The binder covers a patch of bacterial dihydrofolate reductase formed by two helices and their neighboring loops, where aromatic and aliphatic side chains lie between charged edges. All structures and outcomes described here are model predictions, not experimental results.

Target sequence: MRKLVYDVAASLDNFISHSDGSIKGFQMEGEFVNDFLERIRSYGIALMGRKTYEWGYAYGLQEGEPAYTQVNPSLMNYIFSRTLTFEPGPLIELIGENEIEFIKQLKAGEGNPIWLCGGGELAGALLEAQLIDELVIKLNPVVLGEGIRLFGSAQTPAALQLVESKSYSNGVILLRYRIQTS

Starting binder, a 70-residue miniprotein: MKYLKDFSKKELRELAREVLEEFREEQKRNGGDPPIDYEELMKFLKEVVIEDGYDIEILYALFLMVILIQ

Co-folded model of the target and the binder:
């Protein structure tokens, strides 16, 4: 069984980005970045919604390229979209249907944990399906006032158990929660 | 001063590749083929930004490009 971990930066008011996808205002350097990069190396699979994948285009990611492979050369990317079209590669594949069942099959497999990169709507759908095991939040010392909500449009309550917290000198706080089912 | 908006995506990707290659060459001069030290990479990128007159947003874009792509 693979754990599914939503590992994401969030503002104090629980947005993962501005509405246009910008991360302006989020901390980009400091000790927490090294900790995050170590976690990226520990994941086996990355899940991205369309907007999260396309966010990389602003930073030179080309359609059909796997993300984060400089940090983790074995990281398998699954991109969830009904509108993107590109050929699969060794470390990247499009999923356009049966997303929940596909992710259940991934979780039933063996290997390193699954990293849910985002975005909010995919995270909300997986919360509703009770497929998220852990939440790792890099809580940033910023109020955005608007943006993409952490769990998108989902209205599903979930109880959380604090597993770990760590404060960084730049004001970022790492919060690790186990998501409790039922 | 050079700003993020002054560059195409292709230009930024090429710049990120060039800067990473320079960093890797310096890293290897101390022997071996060590893994990328991302803390040292950020220090190196800050020097490049200052020397070439780039805005701070270019620093973060270059760092993200290294993390996201090869």
């Amino acid at each position: 069984m693979r754990k599914l971990v939503y590992d994401v930066a969030a503002s104090l008011d629980n947005f993962i980005s501005h509405s246009d996808g910008s991360i302006k205002g989020f901390q980009m350097e400091g000790e927490f970045v090294n900790d995050f990069l170590e976690r990226i190396r520990s994941y086996g699979i990355a899940l991205m919604g369309r907007k999260t994948y396309e966010w990389g285009y602003a930073y030179g990611l080309q359609e059909g390229e796997p993300a984060y492979t400089q940090v983790n050369p074995s990281l398998m990317n699954y991109i969830f979209s009904r509108t993107l079209t590109f050929e699969p590669g060794p470390l990247i594949e499009l999923i356009g249907e049966n997303e929940i069942e596909f992710i259940k099959q991934l979780k039933a497999g063996e290997g390193n944990p699954i990293w849910l990169c985002g975005g909010g709507e995919l995270a909300g759908a997986l919360l509703e399906a009770q497929l998220i095991d852990e939440l790792v939040i890099k809580l940033n010392p910023v109020v955005l006032g608007e943006g993409i909500r952490l769990f998108g449009s989902a209205q599903t309550p979930a109880a959380l158990q604090l597993v770990e917290s760590k404060s960084y000198s730049n004001g970022v706080i790492l919060l690790r929660y186990r998501i409790q089912t039922s | 001063m050079k700003y993020l908006k002054d560059f195409s995506k292709k230009e930024l990707r090429e710049l990120a590749r060039e800067v990473l290659e320079e960093f890797r060459e310096e890293q290897k001069r101390n022997g071996g083929d060590p893994p990328i030290d991302y803390e040292e990479l950020m220090k190196f990128l800050k020097e490049v930004v200052i020397e070439d007159g780039y805005d701070i947003e270019i620093l973060y874009a270059l760092f993200l490009m290294v993390i996201l792509i090869q």

Mutations always refer to the binder. Each trial is built on and compared with the incumbent, the best design so far.

## Trial 1: Y38E and Y60L

Binder Y38 rests against target L37, while binder Y60 contacts target M28 and hydrogen-bonds to E29. The variant's predicted engagement with the target fades sharply. No reliable binding arrangement emerges. Losing two aromatic contacts, and placing a charge beside a leucine, may explain this.

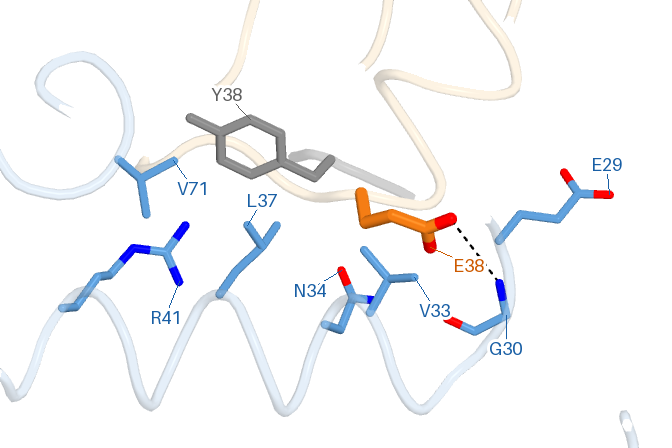
Y38E near target V33, N34, L37 and R41, with the old side chain gray, the new one orange and target residues blue. The close-ups each come from a single predicted structure, whose polar contacts are dashed; the description keeps to bonds found in a majority of the models.

## Trial 2: F63W and I69V

Binder F63 lies against target V33, and binder I69 against target G60 and L61. With both mutations, predicted binding improves, and the variant becomes the incumbent. W63 hydrogen-bonds to the target's M28 backbone, while V69 keeps the L61 contact. The indole NH, a donor that phenylalanine lacks, may help, although neither mutation is tested alone.

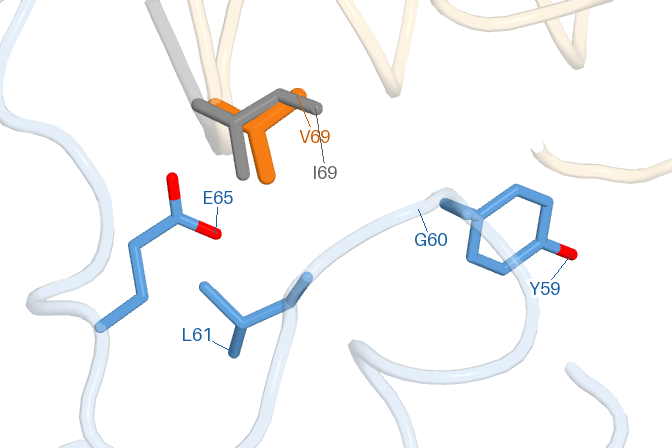
I69V beside target Y59, G60, L61 and E65.

## Trial 3: I36T and Y38L

Binder I36 touches target Q70, and binder Y38 meets target L37. The variant is modelled as a severely compromised binder. T36 hydrogen-bonds to target Q70 and L38 contacts target L37 and V71, but binder W63 loses its backbone hydrogen bond. The smaller side chains may seat the binder differently.

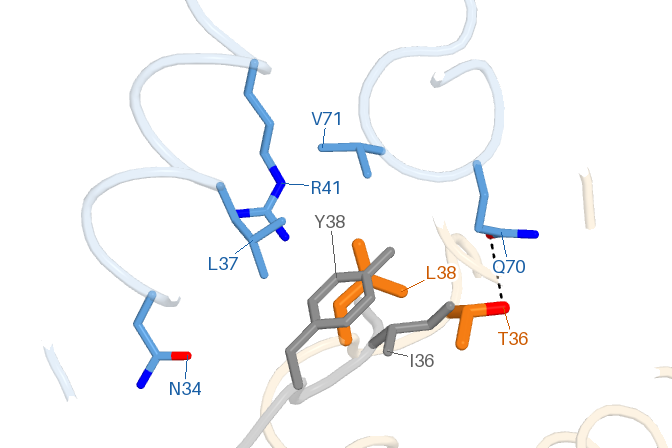
Y38L and I36T near target L37, R41, Q70 and V71.

## Trial 4: A61H and Q70V

Binder A61 grazes target Y59, and the binder's Q70 only brushes the target's Q70. The variant is expected to outbind the incumbent, and replaces it. H61 lies against target Y59 and hydrogen-bonds to the A58 backbone, while binder V70 makes a backbone hydrogen bond to target Q70. Histidine plausibly fills space that alanine leaves empty, though either mutation could contribute.

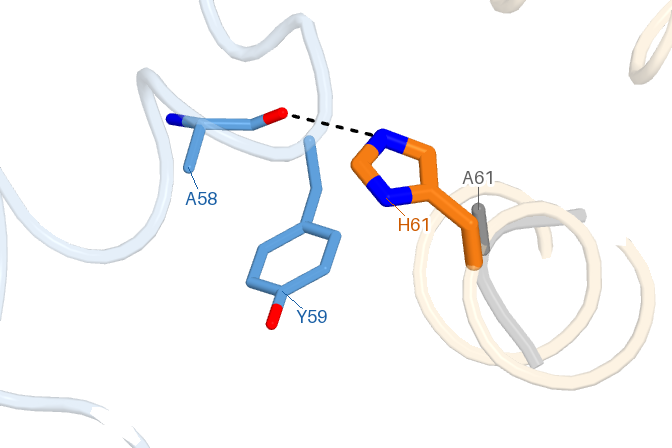
A61H beside target A58 and Y59.

## Trial 5: L20T and V69M

Binder L20 scarcely reaches target Q70, whereas binder V69 sits against target G60 and L61. Predicted engagement drops steeply. T20 remains marginal, and M69 keeps G60 but loses L61. A branched side chain may fit this loop better, or threonine may destabilize the binder's first helix.

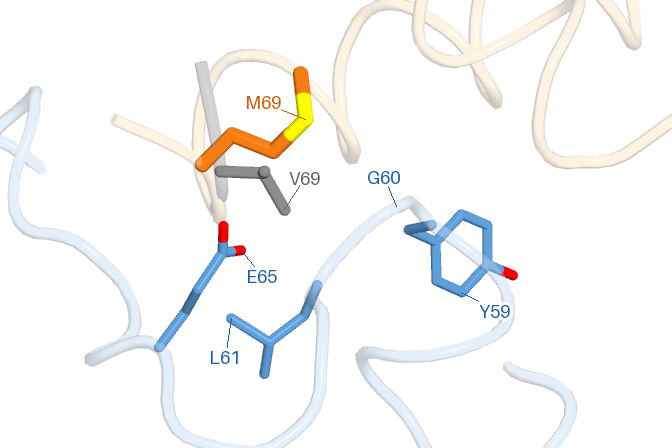
V69M beside target Y59, G60, L61 and E65.

## Trial 6: K46Y

Binder K46 forms a salt bridge with target E29. When K46Y is introduced, predicted binding weakens. Y46 finds no lasting partner, and binder E39 trades packing against target N34 for a backbone hydrogen bond. The lost charge pair is the likely cause, since tyrosine cannot balance glutamate's negative charge.

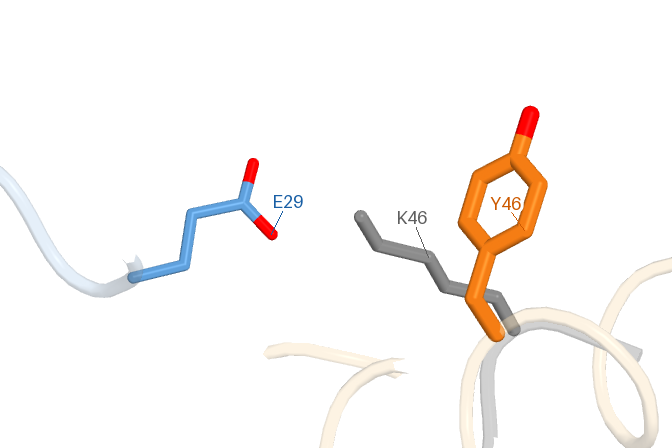
K46Y near target E29.

## Trial 7: K9Q and L64K

Binder K9 contacts target A58, and binder L64 nestles among target M28, W55 and Y59. The variant is predicted to be a poorer binder. Q9 hydrogen-bonds to the target's A58 backbone, and K64 retains all three neighbors. Putting a charge in this hydrophobic cluster probably costs more than the new bond returns.

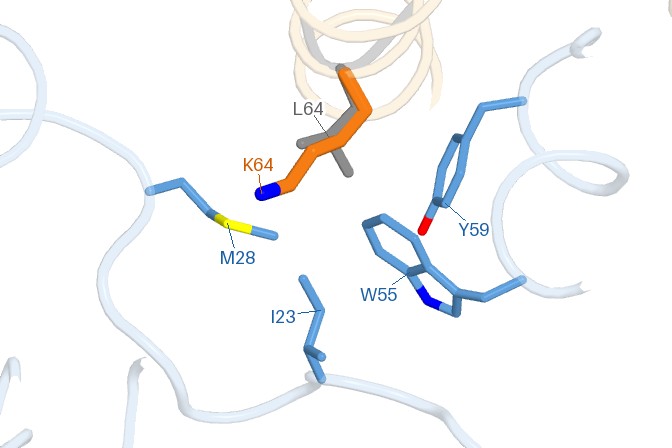
L64K among target I23, M28, W55 and Y59.

## Trial 8: K9R, K46I and I67V

Binder K9 touches target A58, binder K46 pairs with target E29, and binder I67 lies against target L37 and Y68. This combination is expected to underperform the incumbent by a wide margin. R9 contacts target Y57 and hydrogen-bonds to its backbone, and V67 keeps both partners. However, I46 hardly reaches target E29, and binder Y60 loses its hydrogen bond there. Stripping E29 of both polar partners is a plausible cause.

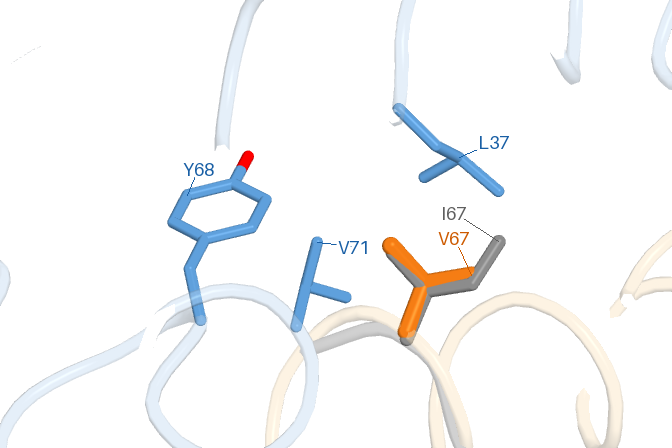
I67V beside target L37, Y68 and V71.

## Trial 9: Y60L and L68P

Binder Y60 engages target M28 and E29. Binder L68 contacts target W55, Y59 and Y68, and shares a backbone-to-backbone hydrogen bond with the last. Predicted engagement falls drastically. The complex has no dependable modelled arrangement. Proline lacks a backbone NH and may distort the third helix, while leucine cannot replace tyrosine's hydrogen bond.

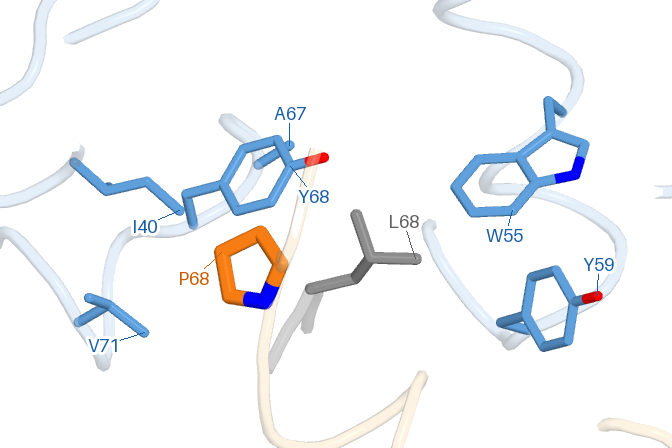
L68P, with the variant laid onto the earlier design's pose, near target W55, Y59, A67 and Y68.

## Trial 10: M65T

Binder M65 leans on target Y59. Introducing M65T improves predicted binding, giving a new incumbent. T65 only skims target Y59, which binder V69 now contacts, and binder E39 loses its hydrogen bond and packing with target N34. The contacts do not clearly explain the gain, although a shorter side chain may let its neighbors settle closer.

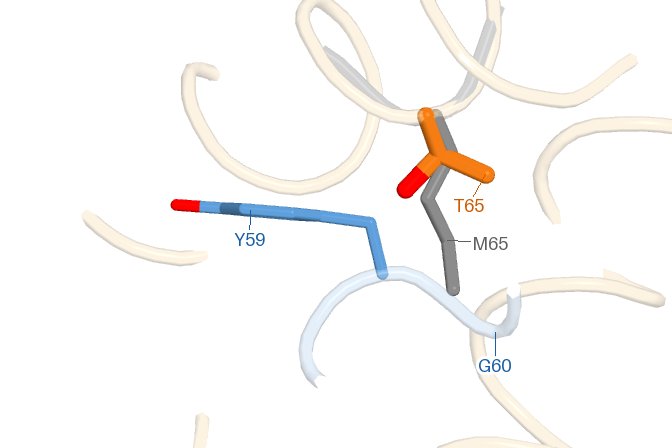
M65T beside target Y59 and G60.

## Trial 11: R13M, L20A and Y38F

Binder R13 contacts target G60, hydrogen-bonds to its backbone and forms a salt bridge with target E65. Binder L20 grazes target Q70, and binder Y38 rests on target L37. The variant is modelled as a much weaker binder. M13 only brushes target Y59 and G60, A20 has no stable contact, and F38 meets target L37 and V71. Binder W63 also loses its hydrogen bond. Despite new bonds from binder E39 and T65, removing arginine's polar anchor is probably costly, though its share is unresolved.

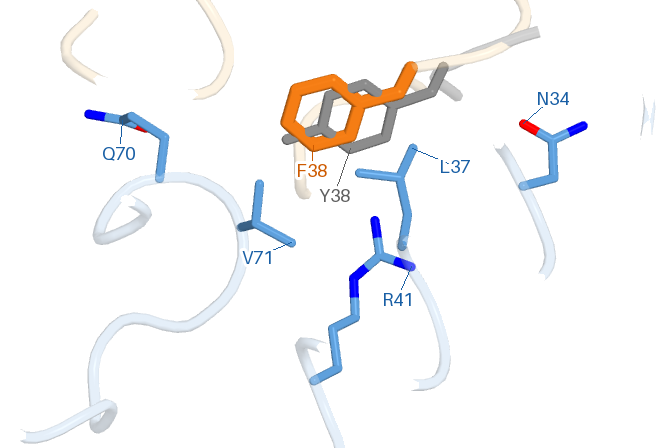
Y38F near target N34, L37, R41, Q70 and V71.

## Trial 12: E39D and H61Q

Binder E39 lightly touches target N34, and binder H61 lies against target Y59. The variant is expected to track the incumbent closely and is not carried forward. D39 hydrogen-bonds to target N34, and Q61 contacts target Y59 and bonds to the A58 backbone. Binder T65 also gains a bond to the target's Y59 backbone. Glutamine seems able to stand in for histidine, and the added bonds may merely replace bonds to water.

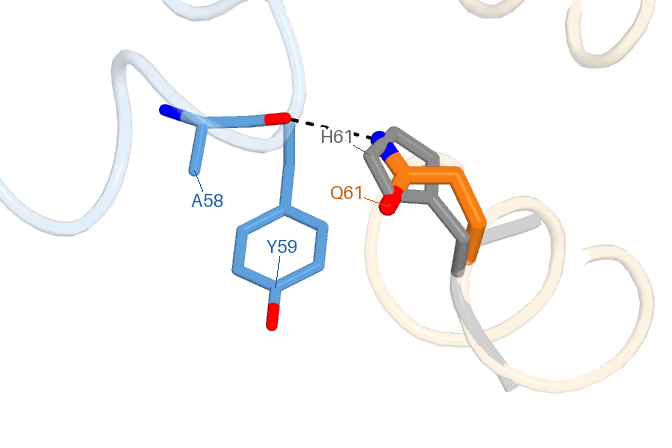
H61Q beside target A58 and Y59.

## Trial 13: E57M and Y60F

Binder E57 has no persistent contact in the incumbent, while binder Y60 touches target M28 and hydrogen-bonds to E29. Predicted engagement declines markedly. M57 remains unpartnered, and F60 keeps M28 but loses the bond to E29. This points to the tyrosine hydroxyl, although an effect of E57M cannot be excluded.

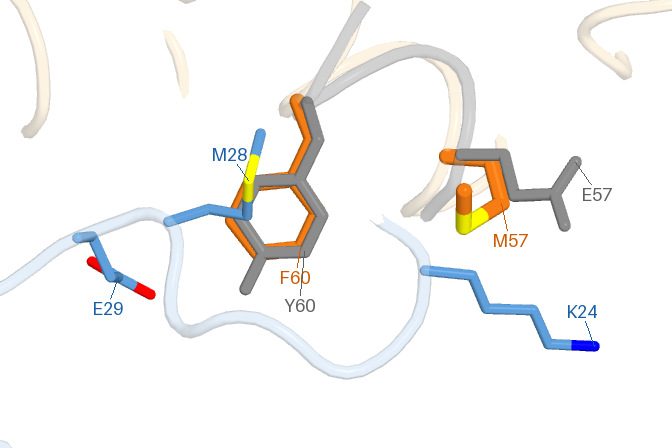
Y60F and E57M near target K24, M28 and E29.

## Trial 14: K9V, E21N and L64M

Binder K9 contacts target A58, binder E21 has no regular target partner, and binder L64 sits among target M28, W55 and Y59. Together the mutations improve predicted binding, and the variant becomes the incumbent. V9 contacts target A58 and Y59, N21 stays unengaged, and M64 keeps all three neighbors. Binder T65 gains a hydrogen bond to the target's Y59 backbone. Nonpolar valine and flexible methionine may fit better around Y59, but their contributions are not separated.

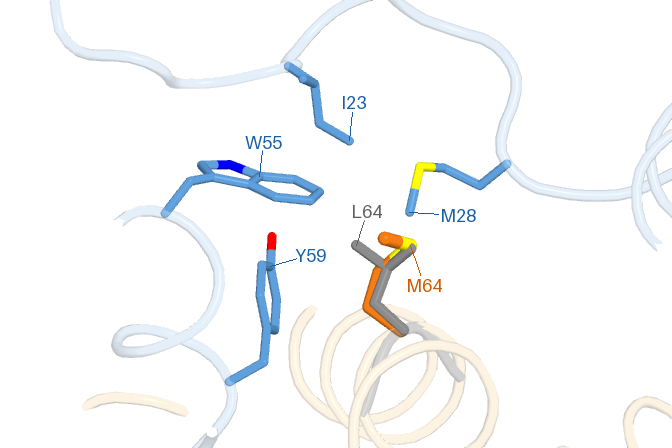
L64M among target I23, M28, W55 and Y59.

## Trial 15: E39I and K46F

Binder E39 just reaches target N34, and binder K46 is salt-bridged to target E29. The variant is modelled as a weaker binder. I39 presses against target N34 and binder L68 gains target G56, but F46 makes no sustained contact. As with K46Y, losing the salt bridge is the likely reason.

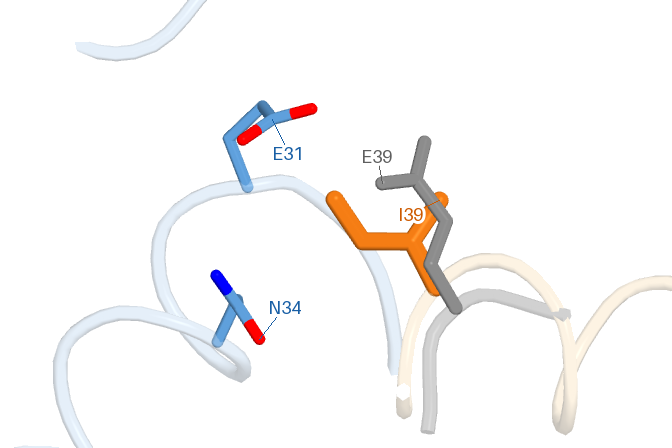
E39I near target E31 and N34.

## The resulting design

The best design comes from trial 14 and carries K9V, E21N, A61H, F63W, L64M, M65T, I69V and Q70V. Its interface is confidently modelled, and it is predicted to bind far better than the starting design.

Final sequence: MKYLKDFSVKELRELAREVLNEFREEQKRNGGDPPIDYEELMKFLKEVVIEDGYDIEILYHLWMTVILVV

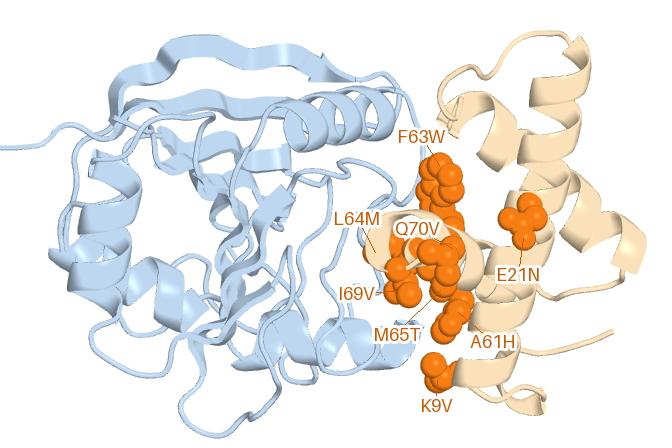
The whole final complex, with the target pale blue, the binder pale orange and side chains that differ from the start as orange spheres.

## What the target wants

The predictions favor a hydrophobic center supplied by the binder's third helix. Binder M64, I67 and L68 cover target M28, L37, W55, Y59 and Y68, with binder V9 and V69 alongside. Binder position 61 accepts histidine or glutamine against target Y59, position 63 suits tryptophan bonding to the target's M28 backbone, and position 65 prefers threonine to methionine.

At the edges, the predictions favor keeping binder K46 and Y60 for target E29, and binder R13 for target G60 and E65. Binder Y38 is also best retained against target L37, since every replacement fares much worse, though always alongside other mutations.

They argue against removing these polar partners and, with less certainty, against lysine at binder position 64, proline at 68 and methionine at 69. Extra contacts elsewhere do not reliably make up for a lost anchor.